The target is a phage tail assembly protein from Vibrio.

Target sequence: MWKPIEVTLCWPVKDDKDQEIKVLVLKPITRGDHKAVLDEVNAEDERKVFEKFASISCGLTADEVKRLSYPDYNSLIRHLSDYVARPASFFAEQDGKKINADSPELLVPIKGDTGEQITQITLKVPTVQSVDIMNALPDNQEAKTEWLTQDCSGLSKAELSRLSTQDWNQLQGRLNDFLNKTADYFLAETSK

Starting minibinder sequence: TYKEHVAKLSPEEREHAMRLIRAIYGPLLGITPDMSDDEVLDIIDRHVEEGDVVYFPELVRPR

A model of the two together, with the target as the first chain:
């Protein structure tokens, strides 16, 4: 069972209610929340990107972020960047565990559309026809990625939006392998 | 690749994309402000190929 990262502050700060903050518990950011932040934020203010990630993940306000010591802020943004940019296997490997890229067990289980818990996704390999359908979509890479992920995972758009970014990233990495690697790559994996 | 997609953007779109790209990946990959946009994209595309980080098409979509 993967545990959320905890950041122990070297220099504790006061929250907006004048209570001491000593530890930040970084809950996962969902794919849906990550996309919403990127759609909303003005590129001229990258500090605001991480303020929103911090708000979602550990509840810090913009004023509370500003009160962090700079070394603690650096630690926080490093961990948040890992959450949003690294695949689930990166985190599992830190615990000495390996994720099956074809049938990844989720780092963070999600609730399905009918209320069931989803703990593992099995990816089907896209066919030439699948790729032709994806490429026939409008020249919008986000739409193509979403379609292919739904097709290969069997999950709805809503279910995919509830994935942690780490688990979403894991799926994207393997789908990229399916689109870009030759069969020899996969045969070498299975013969081991 | 990021490099191919950024090349298709207008100058304003590229500036926006590069700021977000640097914000997301910079803390992870040792990207410094003095690196050129091309150098940054080469670093990131290499790490995506290696499976270290993941490509986000949202960052390079036309506006």
């Amino acid at each position: 069972m993967w545990k959320p990262i905890e950041v122990t502050l070297c220099w504790p700060v006061k929250d907006d209610k004048d209570q001491e903050i000593k530890v930040l518990v970084l809950k996962p950011i969902t794919r849906g929340d990550h996309k919403a932040v990127l759609d909303e934020v003005n590129a001229e203010d990258e500090r605001k990107v991480f303020e929103k990630f911090a708000s979602i993940s550990c509840g810090l306000t913009a004023d509370e972020v500003k009160r962090l010591s700079y070394p603690d802020y650096n630690s926080l943004i490093r961990h948040l960047s890992d959450y949003v940019a690294r695949p689930a296997s990166f985190f599992a490997e830190q615990d000495g565990k390996k994720i099956n890229a074809d049938s990844p067990e989720l780092l963070v289980p999600i609730k399905g559309d009918t209320g069931e818990q989803i703990t593992q996704i099995t990816l089907k390999v896209p066919t030439v026809q699948s790729v032709d359908i994806m490429n026939a979509l409008p020249d919008n890479q986000e739409a193509k990625t979403e379609w292919l992920t739904q097709d290969c995972s069997g999950l709805s758009k809503a279910e995919l939006s509830r994935l942690s970014t780490q688990d979403w990233n894991q799926l994207q990495g393997r789908l990229n392998d399916f689109l870009n690697k030759t069969a020899d790559y996969f045969l070498a994996e299975t013969s081991k | 690749t990021y490099k191919e997609h950024v090349a298709k953007l207008s100058p304003e779109e590229r500036e926006h994309a590069m700021r977000l790209i640097r914000a997301i990946y910079g803390p992870l990959l040792g990207i410094t402000p003095d690196m050129s946009d091309d150098e940054v994209l080469d670093i990131i595309d290499r790490h995506v190929e290696e499976g270290d980080v993941v490509y986000f098409p949202e960052l390079v979509r036309p506006r």

All structures and binding effects described here were predicted by computation, and none were measured.

## Variant L28I

L28, in the binder's second helix, rested against target residues S81 and D82. In the prediction, variant L28I behaved as an improved binder relative to the starting design. Isoleucine kept both contacts and also reached target R78 and R86, while binder Y25 settled against target A85. Leucine and isoleucine are the same size, so the gain probably came from shape, with a branch nearer the backbone suiting this surface. The variant became the reference, the best design so far and the basis for further replacements.

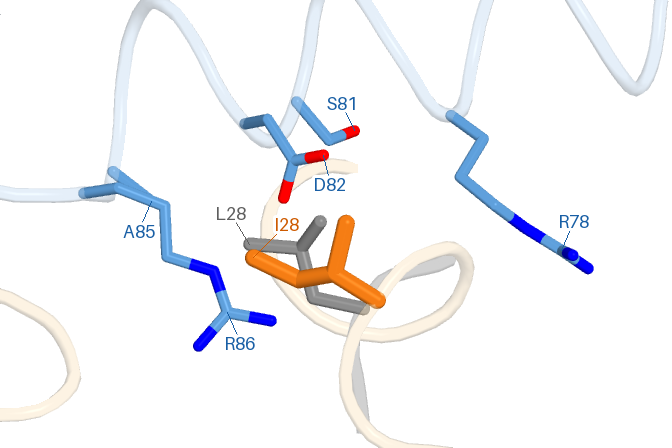
Replacement L28I beside target R78, S81, D82, A85 and R86, with the old side chain gray, the new one orange and the target's residues blue. Only one of the repeated predictions is pictured each time, with dashes for its possible hydrogen bonds; the discussion ignores those that don't recur across predictions.

## Variant A23L

The small side chain of A23, also in the binder's second helix, touched target E46. For binding to the target, A23L was predicted to be neutral. Leucine extended to target V49 and F50 as well, and binder E49 formed a salt bridge with target K181. Covering hydrophobic residues often helps, but here the added contacts brought no clear benefit, and the reference kept alanine.

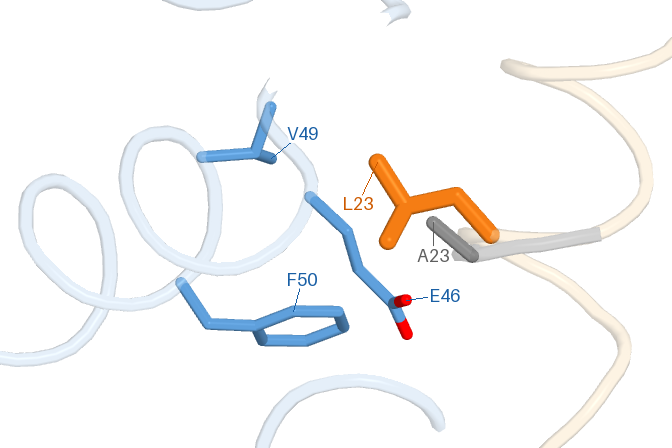
Replacement A23L with target E46, V49 and F50.

## Variant Y25T

Y25, in the binder's second helix, lay against target A85. After Y25T, the binder was predicted to hold the target more loosely than the reference did. Threonine only grazed A85, and binder P27 lost its contact with target S81. The large aromatic ring may have both reached the target and helped position the neighboring part of the helix. Tyrosine stayed.

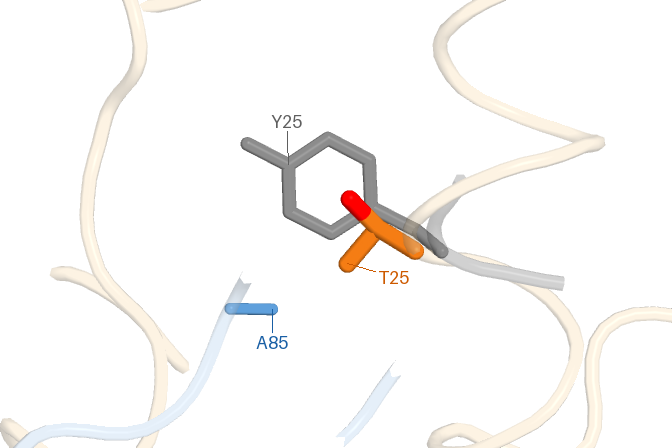
Replacement Y25T next to target A85.

## Variant P57Y

P57, in the binder's C-terminal loop, contacted target Q141 and E142. According to the prediction, P57Y made the binder no better or worse at holding the target. Tyrosine kept Q141 but left E142, and the contacts of binder I24 with target F53 and binder Y25 with target A85 also disappeared. The contacts did not explain why these losses were tolerated. The reference was unchanged.

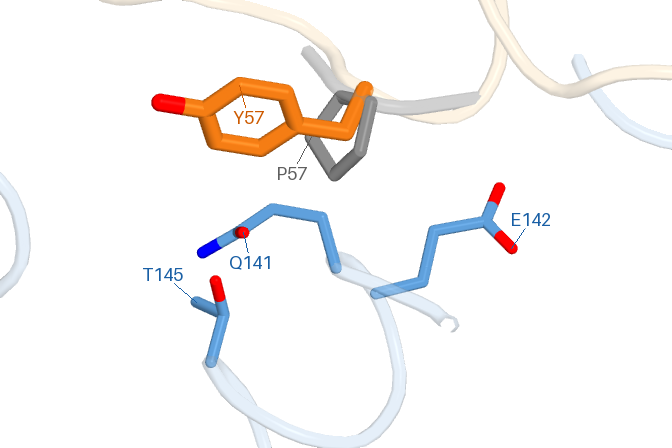
Replacement P57Y near target Q141, E142 and T145.

## Variant A23F

This replacement put an aromatic ring at binder position 23, where alanine touched target E46. Variant A23F behaved in the model as a compromised binder and was set aside. Phenylalanine contacted target E46, V49 and F50, as leucine had, while binder I24 lost target F53. That loss had been tolerated in P57Y, so it was unlikely to be the whole cause. The bulky, rigid ring may simply have fitted poorly between the helix and the target.

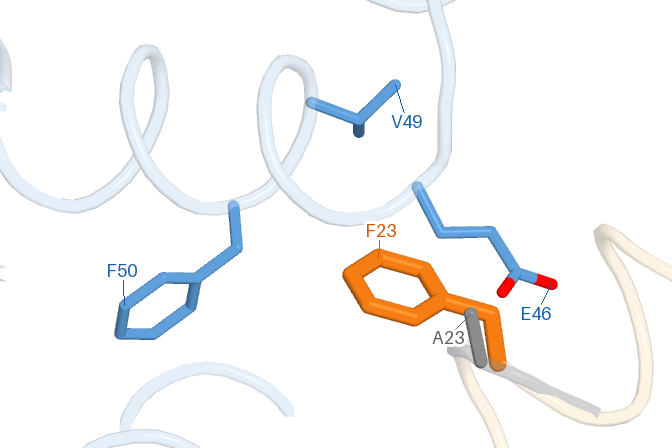
Replacement A23F alongside target E46, V49 and F50.

## Variant I28Y

Binder I28 sat against target R78, S81, D82 and R86. For predicted binding, I28Y was severely detrimental. The variant could not be placed on the target with confidence, so no new contacts could be described. Plausibly, a site that accommodated leucine and isoleucine had no room for a long aromatic side chain with a polar tip. Isoleucine was retained.

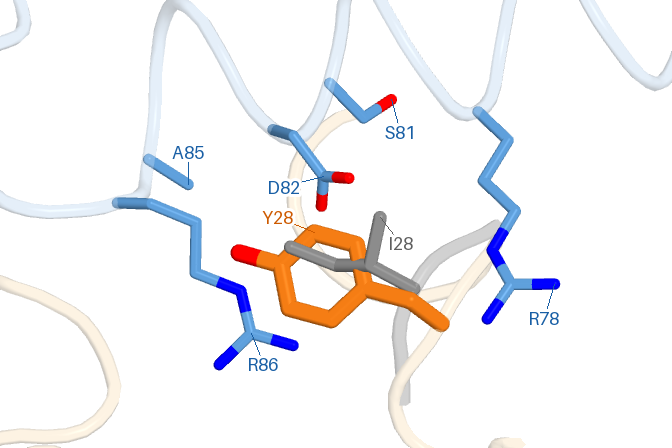
Replacement I28Y with target R78, S81, D82, A85 and R86.

## Variant P57I

Here isoleucine replaced the binder's loop proline, which lay against target Q141 and E142. After P57I, the binder was expected to hold on about as tightly as the reference. Isoleucine preserved both contacts. Together with P57Y, this suggested that the backbone restraint imposed by proline was not essential and that the position accepted quite different shapes. The replacement was not carried forward.

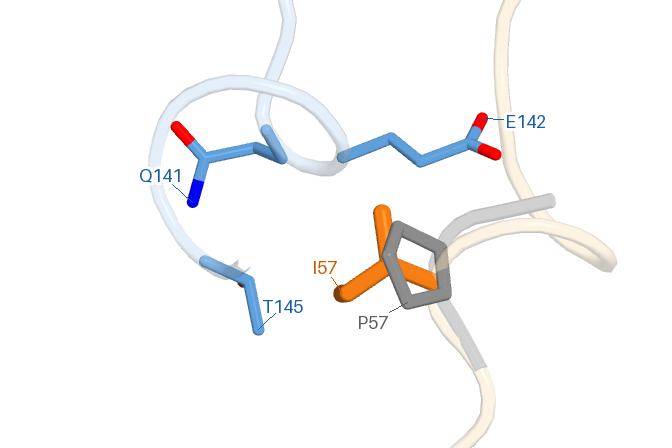
Replacement P57I beside target Q141, E142 and T145.

## Variant L20A

In the reference, L20 of the binder's second helix made only glancing contact with target V41 and V49. The prediction was that L20A made the binder worse at holding the target. Alanine had no persistent contact with the target at all. Light as its contacts looked, leucine may have supplied hydrophobic bulk that excluded water or steadied the binder's own fold, and it remained in place.

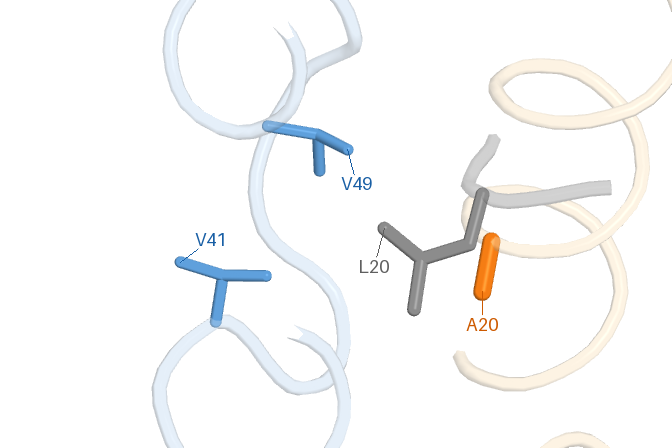
Replacement L20A near target V41 and V49.

## Variant H5Q

H5, in the binder's first helix, had no lasting contact with the target. Variant H5Q was modelled as an improved binder. Glutamine brushed target Q141, and elsewhere binder P27 gained a contact with target F50. A flexible polar amide may suit the neighborhood of another glutamine, although so light a touch explained the gain only in part. This variant became the reference, now carrying both H5Q and L28I.

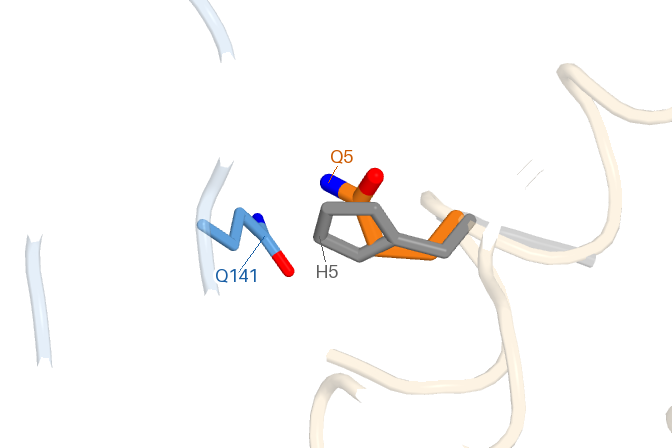
Replacement H5Q with target Q141.

## Variant E58D

E58, in the binder's C-terminal loop, formed a salt bridge with target R31 and lay against target L38 and E142, despite sharing the latter's negative charge. For binding, E58D was computed to be detrimental. Aspartate kept the salt bridge and stayed close to E142 but no longer reached L38, and binder V53 lost target A85. Since the charge was unchanged, glutamate's extra methylene group probably mattered, giving reach and a nonpolar surface for L38. Glutamate was kept.

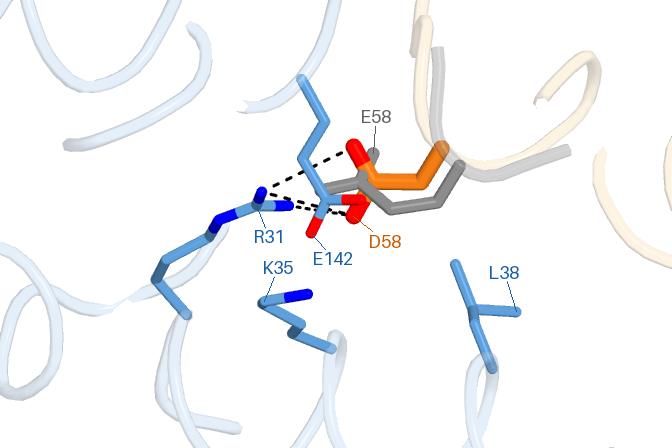
Replacement E58D among target R31, K35, L38 and E142.

## Variant H16M

H16, in the binder's second helix, touched A43 in a target loop. After H16M, the modelled binder gripped the target about as firmly as the reference did. Methionine made the same contact, while binder P27 lost target F50. The small A43 side chain apparently had no particular need for histidine's ring or polarity. The reference stayed as it was.

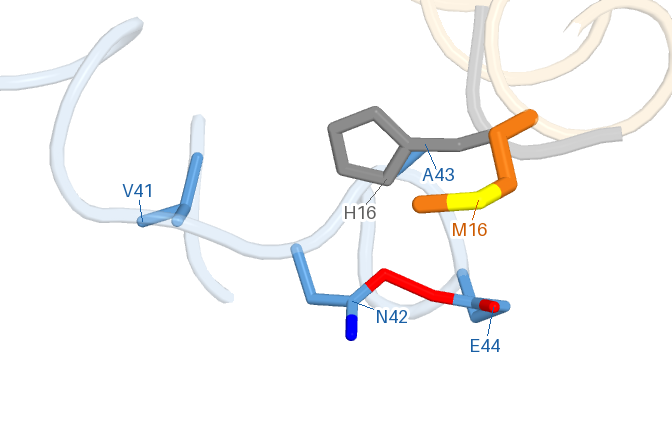
Replacement H16M beside target V41, N42, A43 and E44.

## Variant I24V

I24, in the binder's second helix, pressed against target F53 and V84, and its backbone made a hydrogen bond to target S81. According to the prediction, I24V weakened the binder's hold on the target. Valine preserved the hydrogen bond but lost both hydrophobic contacts. It is only one carbon smaller and branches in the same way, so isoleucine's reach into this nonpolar patch was the likely difference. The replacement was dropped.

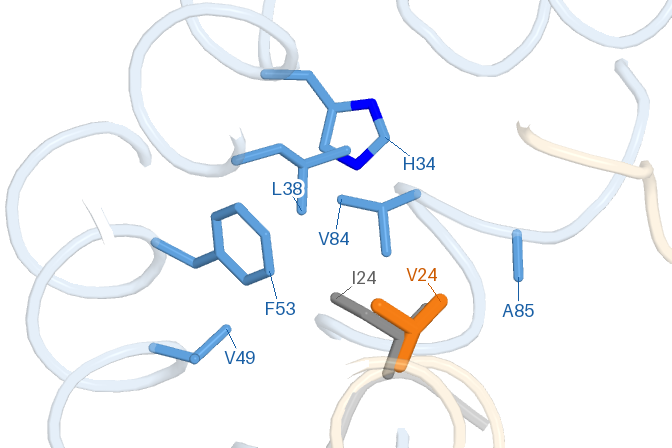
Replacement I24V with target H34, L38, V49, F53, V84 and A85.

## Variant A23I

Binder A23, which contacted target E46, was next exchanged for isoleucine. Variant A23I behaved in the prediction as a binder equivalent to the reference and was not adopted. Isoleucine added target V49 and F50. Elsewhere, binder P27 and R61 came to rest against target R78 and D39, respectively, while binder V53 lost target A85. Leucine, phenylalanine and isoleucine had all reached the same patch without improving on alanine, which suggested that there was little to gain by covering it from here.

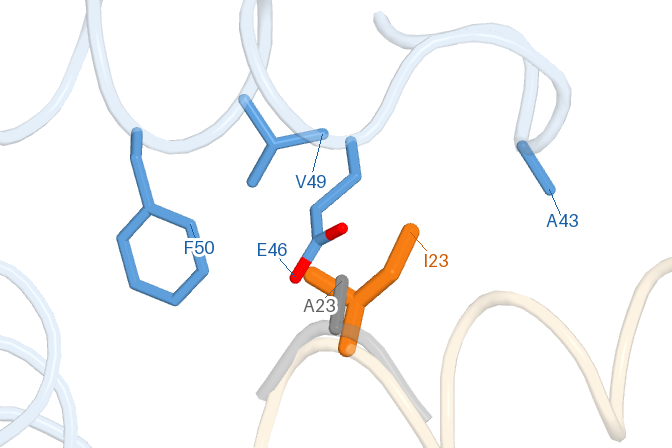
Replacement A23I near target A43, E46, V49 and F50.

## Variant Q5M

Q5, in the binder's first helix, lightly touched target Q141. For binding to the target, Q5M was predicted to be harmful. Methionine kept no stable contact with the target. It resembles glutamine in length and flexibility but lacks the amide. Because histidine had also fared less well, the position seemed to favor glutamine's particular combination of reach and polarity, and glutamine stayed.

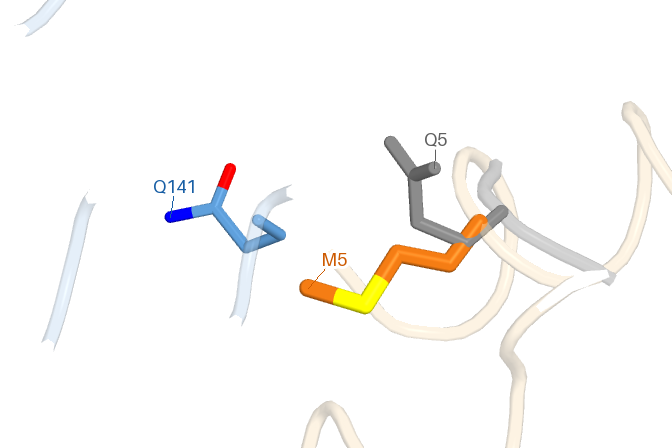
Replacement Q5M next to target Q141.

## Variant R19L

R19, in the binder's second helix, lay along target loop residues A43 and E44. After R19L, the binder's predicted hold was about as tight as that of the reference. Leucine kept those contacts and added target D45 and E46, while binder P27 settled against target R78. Although this stretch of the target is acidic, arginine had formed no salt bridge there, which may be why its charge was dispensable. The reference did not change.

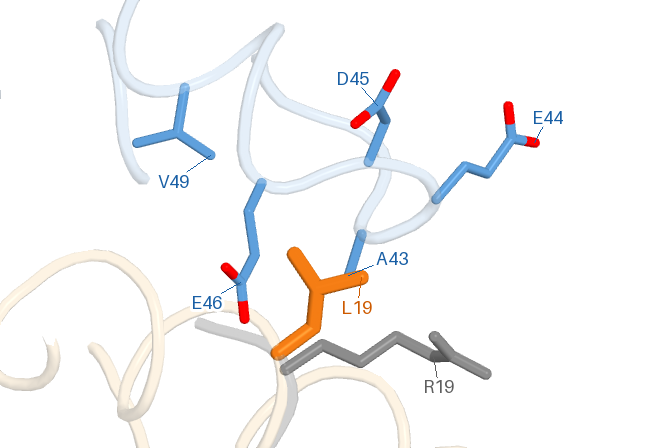
Replacement R19L alongside target A43, E44, D45, E46 and V49.

## Variant V54T

V54, in the binder's C-terminal loop, made a backbone-to-backbone hydrogen bond with target A85 and touched target N169 and Q172. By the prediction, V54T made the binder better at holding the target. Threonine retained these interactions and added a hydrogen bond to N169. Binder P27 and Y55 gained packing against target R78 and Q141, respectively, although binder D52 lost its backbone hydrogen bond to target R86.

Threonine has nearly the shape of valine, with a hydroxyl in place of a methyl group, so it probably preserved the fit while better matching the target's polar amides. V54T joined H5Q and L28I in the reference.

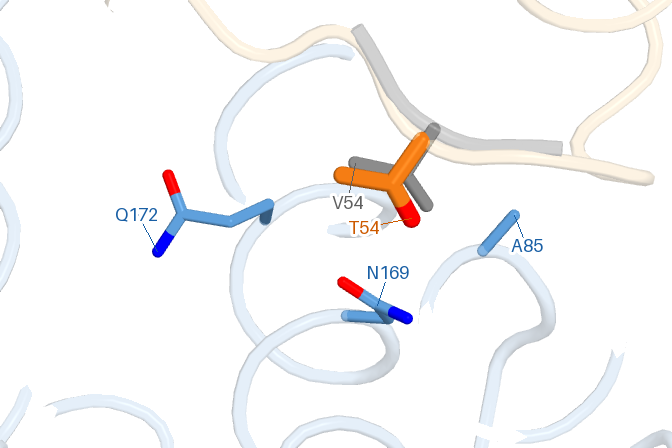
Replacement V54T with target A85, N169 and Q172.

## Variant L20I

In this reference, binder L20 rested on target A43. Variant L20I was computed to bind about as well as the reference and was not kept. Isoleucine touched both V41 and A43 of the target. Binder E58 gained packing against target K35, while binder R19 and I24 lost target A43 and F53, respectively. Read alongside L20A, the result suggested that hydrophobic bulk mattered more here than the position of the branch.

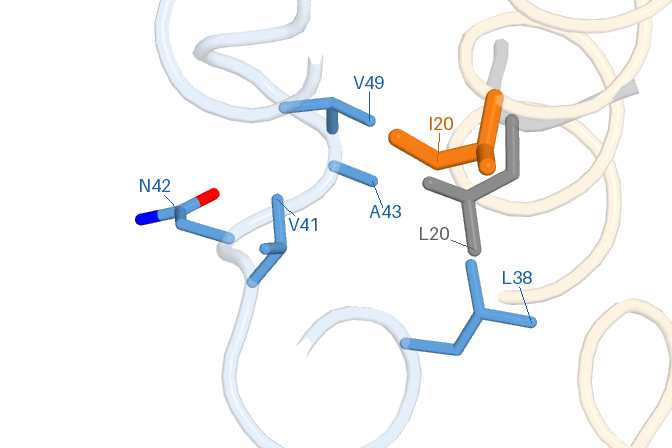
Replacement L20I among target L38, V41, N42, A43 and V49.

## Variant E58N

Binder E58 now formed salt bridges with both R31 and K35 of the target and still lay against target L38 and E142. For predicted binding, E58N was detrimental. Asparagine kept the L38 and E142 contacts but lost the salt bridges, and binder Y55 lost target Q141. Removing the negative charge should have eased repulsion from E142, but the attraction to R31 and K35 was apparently worth more. Glutamate was retained.

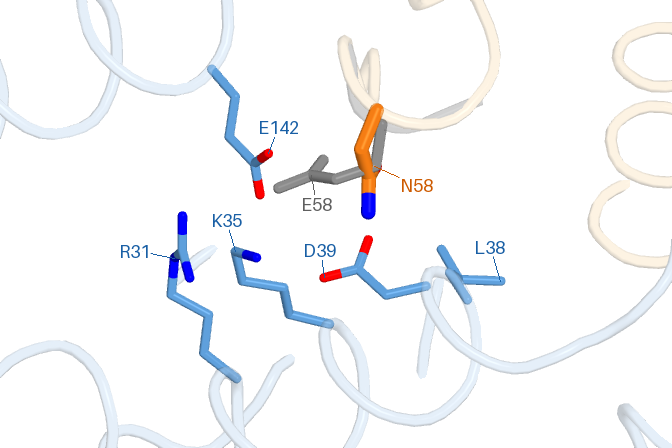
Replacement E58N beside target R31, K35, L38, D39 and E142.

## The final design and the target's preferences

The best design overall combined H5Q, L28I and V54T. It was predicted to bind far better than the starting design, and its interface was modelled with confidence.

Final sequence: TYKEQVAKLSPEEREHAMRLIRAIYGPILGITPDMSDDEVLDIIDRHVEEGDVTYFPELVRPR

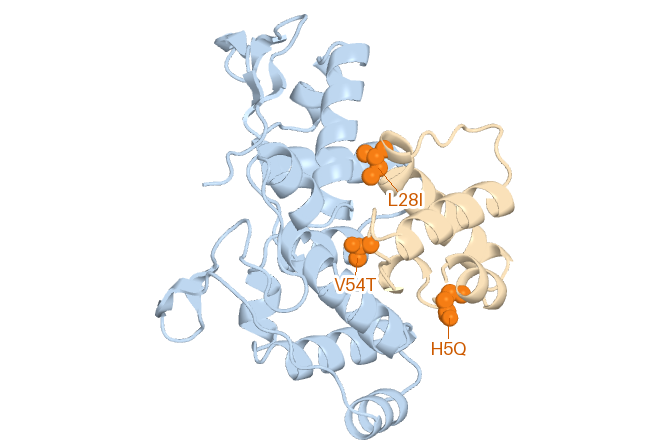
The whole final complex, with the target pale blue, the binder pale orange and the side chains that differ from the start as orange spheres.

In the binder's second helix, the predictions favored hydrophobic side chains of well-matched size. These were isoleucine at 24 against target F53 and V84, isoleucine at 28 against target R78, S81, D82 and R86, tyrosine at 25 over target A85, and leucine or isoleucine at 20 near target A43.

Elsewhere they favored specific polar groups: threonine at binder position 54 to hydrogen-bond with target N169, glutamine at 5 beside target Q141, and glutamate at 58, with the length to reach target L38 and the charge to pair with target R31 and K35. Binder P27, V53, Y55, F56, L59 and R61 also lined the final interface, the last forming salt bridges with target D39 and E142, but their preferences went untested.

Binder positions 16, 19 and 57 tolerated the replacements tried, and 23 accepted larger aliphatic side chains without benefit. The predictions argued against aromatic rings at 23 and especially 28, smaller side chains at 20, 24 and 25, methionine at 5, and a shortened or uncharged residue at 58. Overall, they favored refining shape and polarity at nearly constant size over adding bulk to touch more of the target.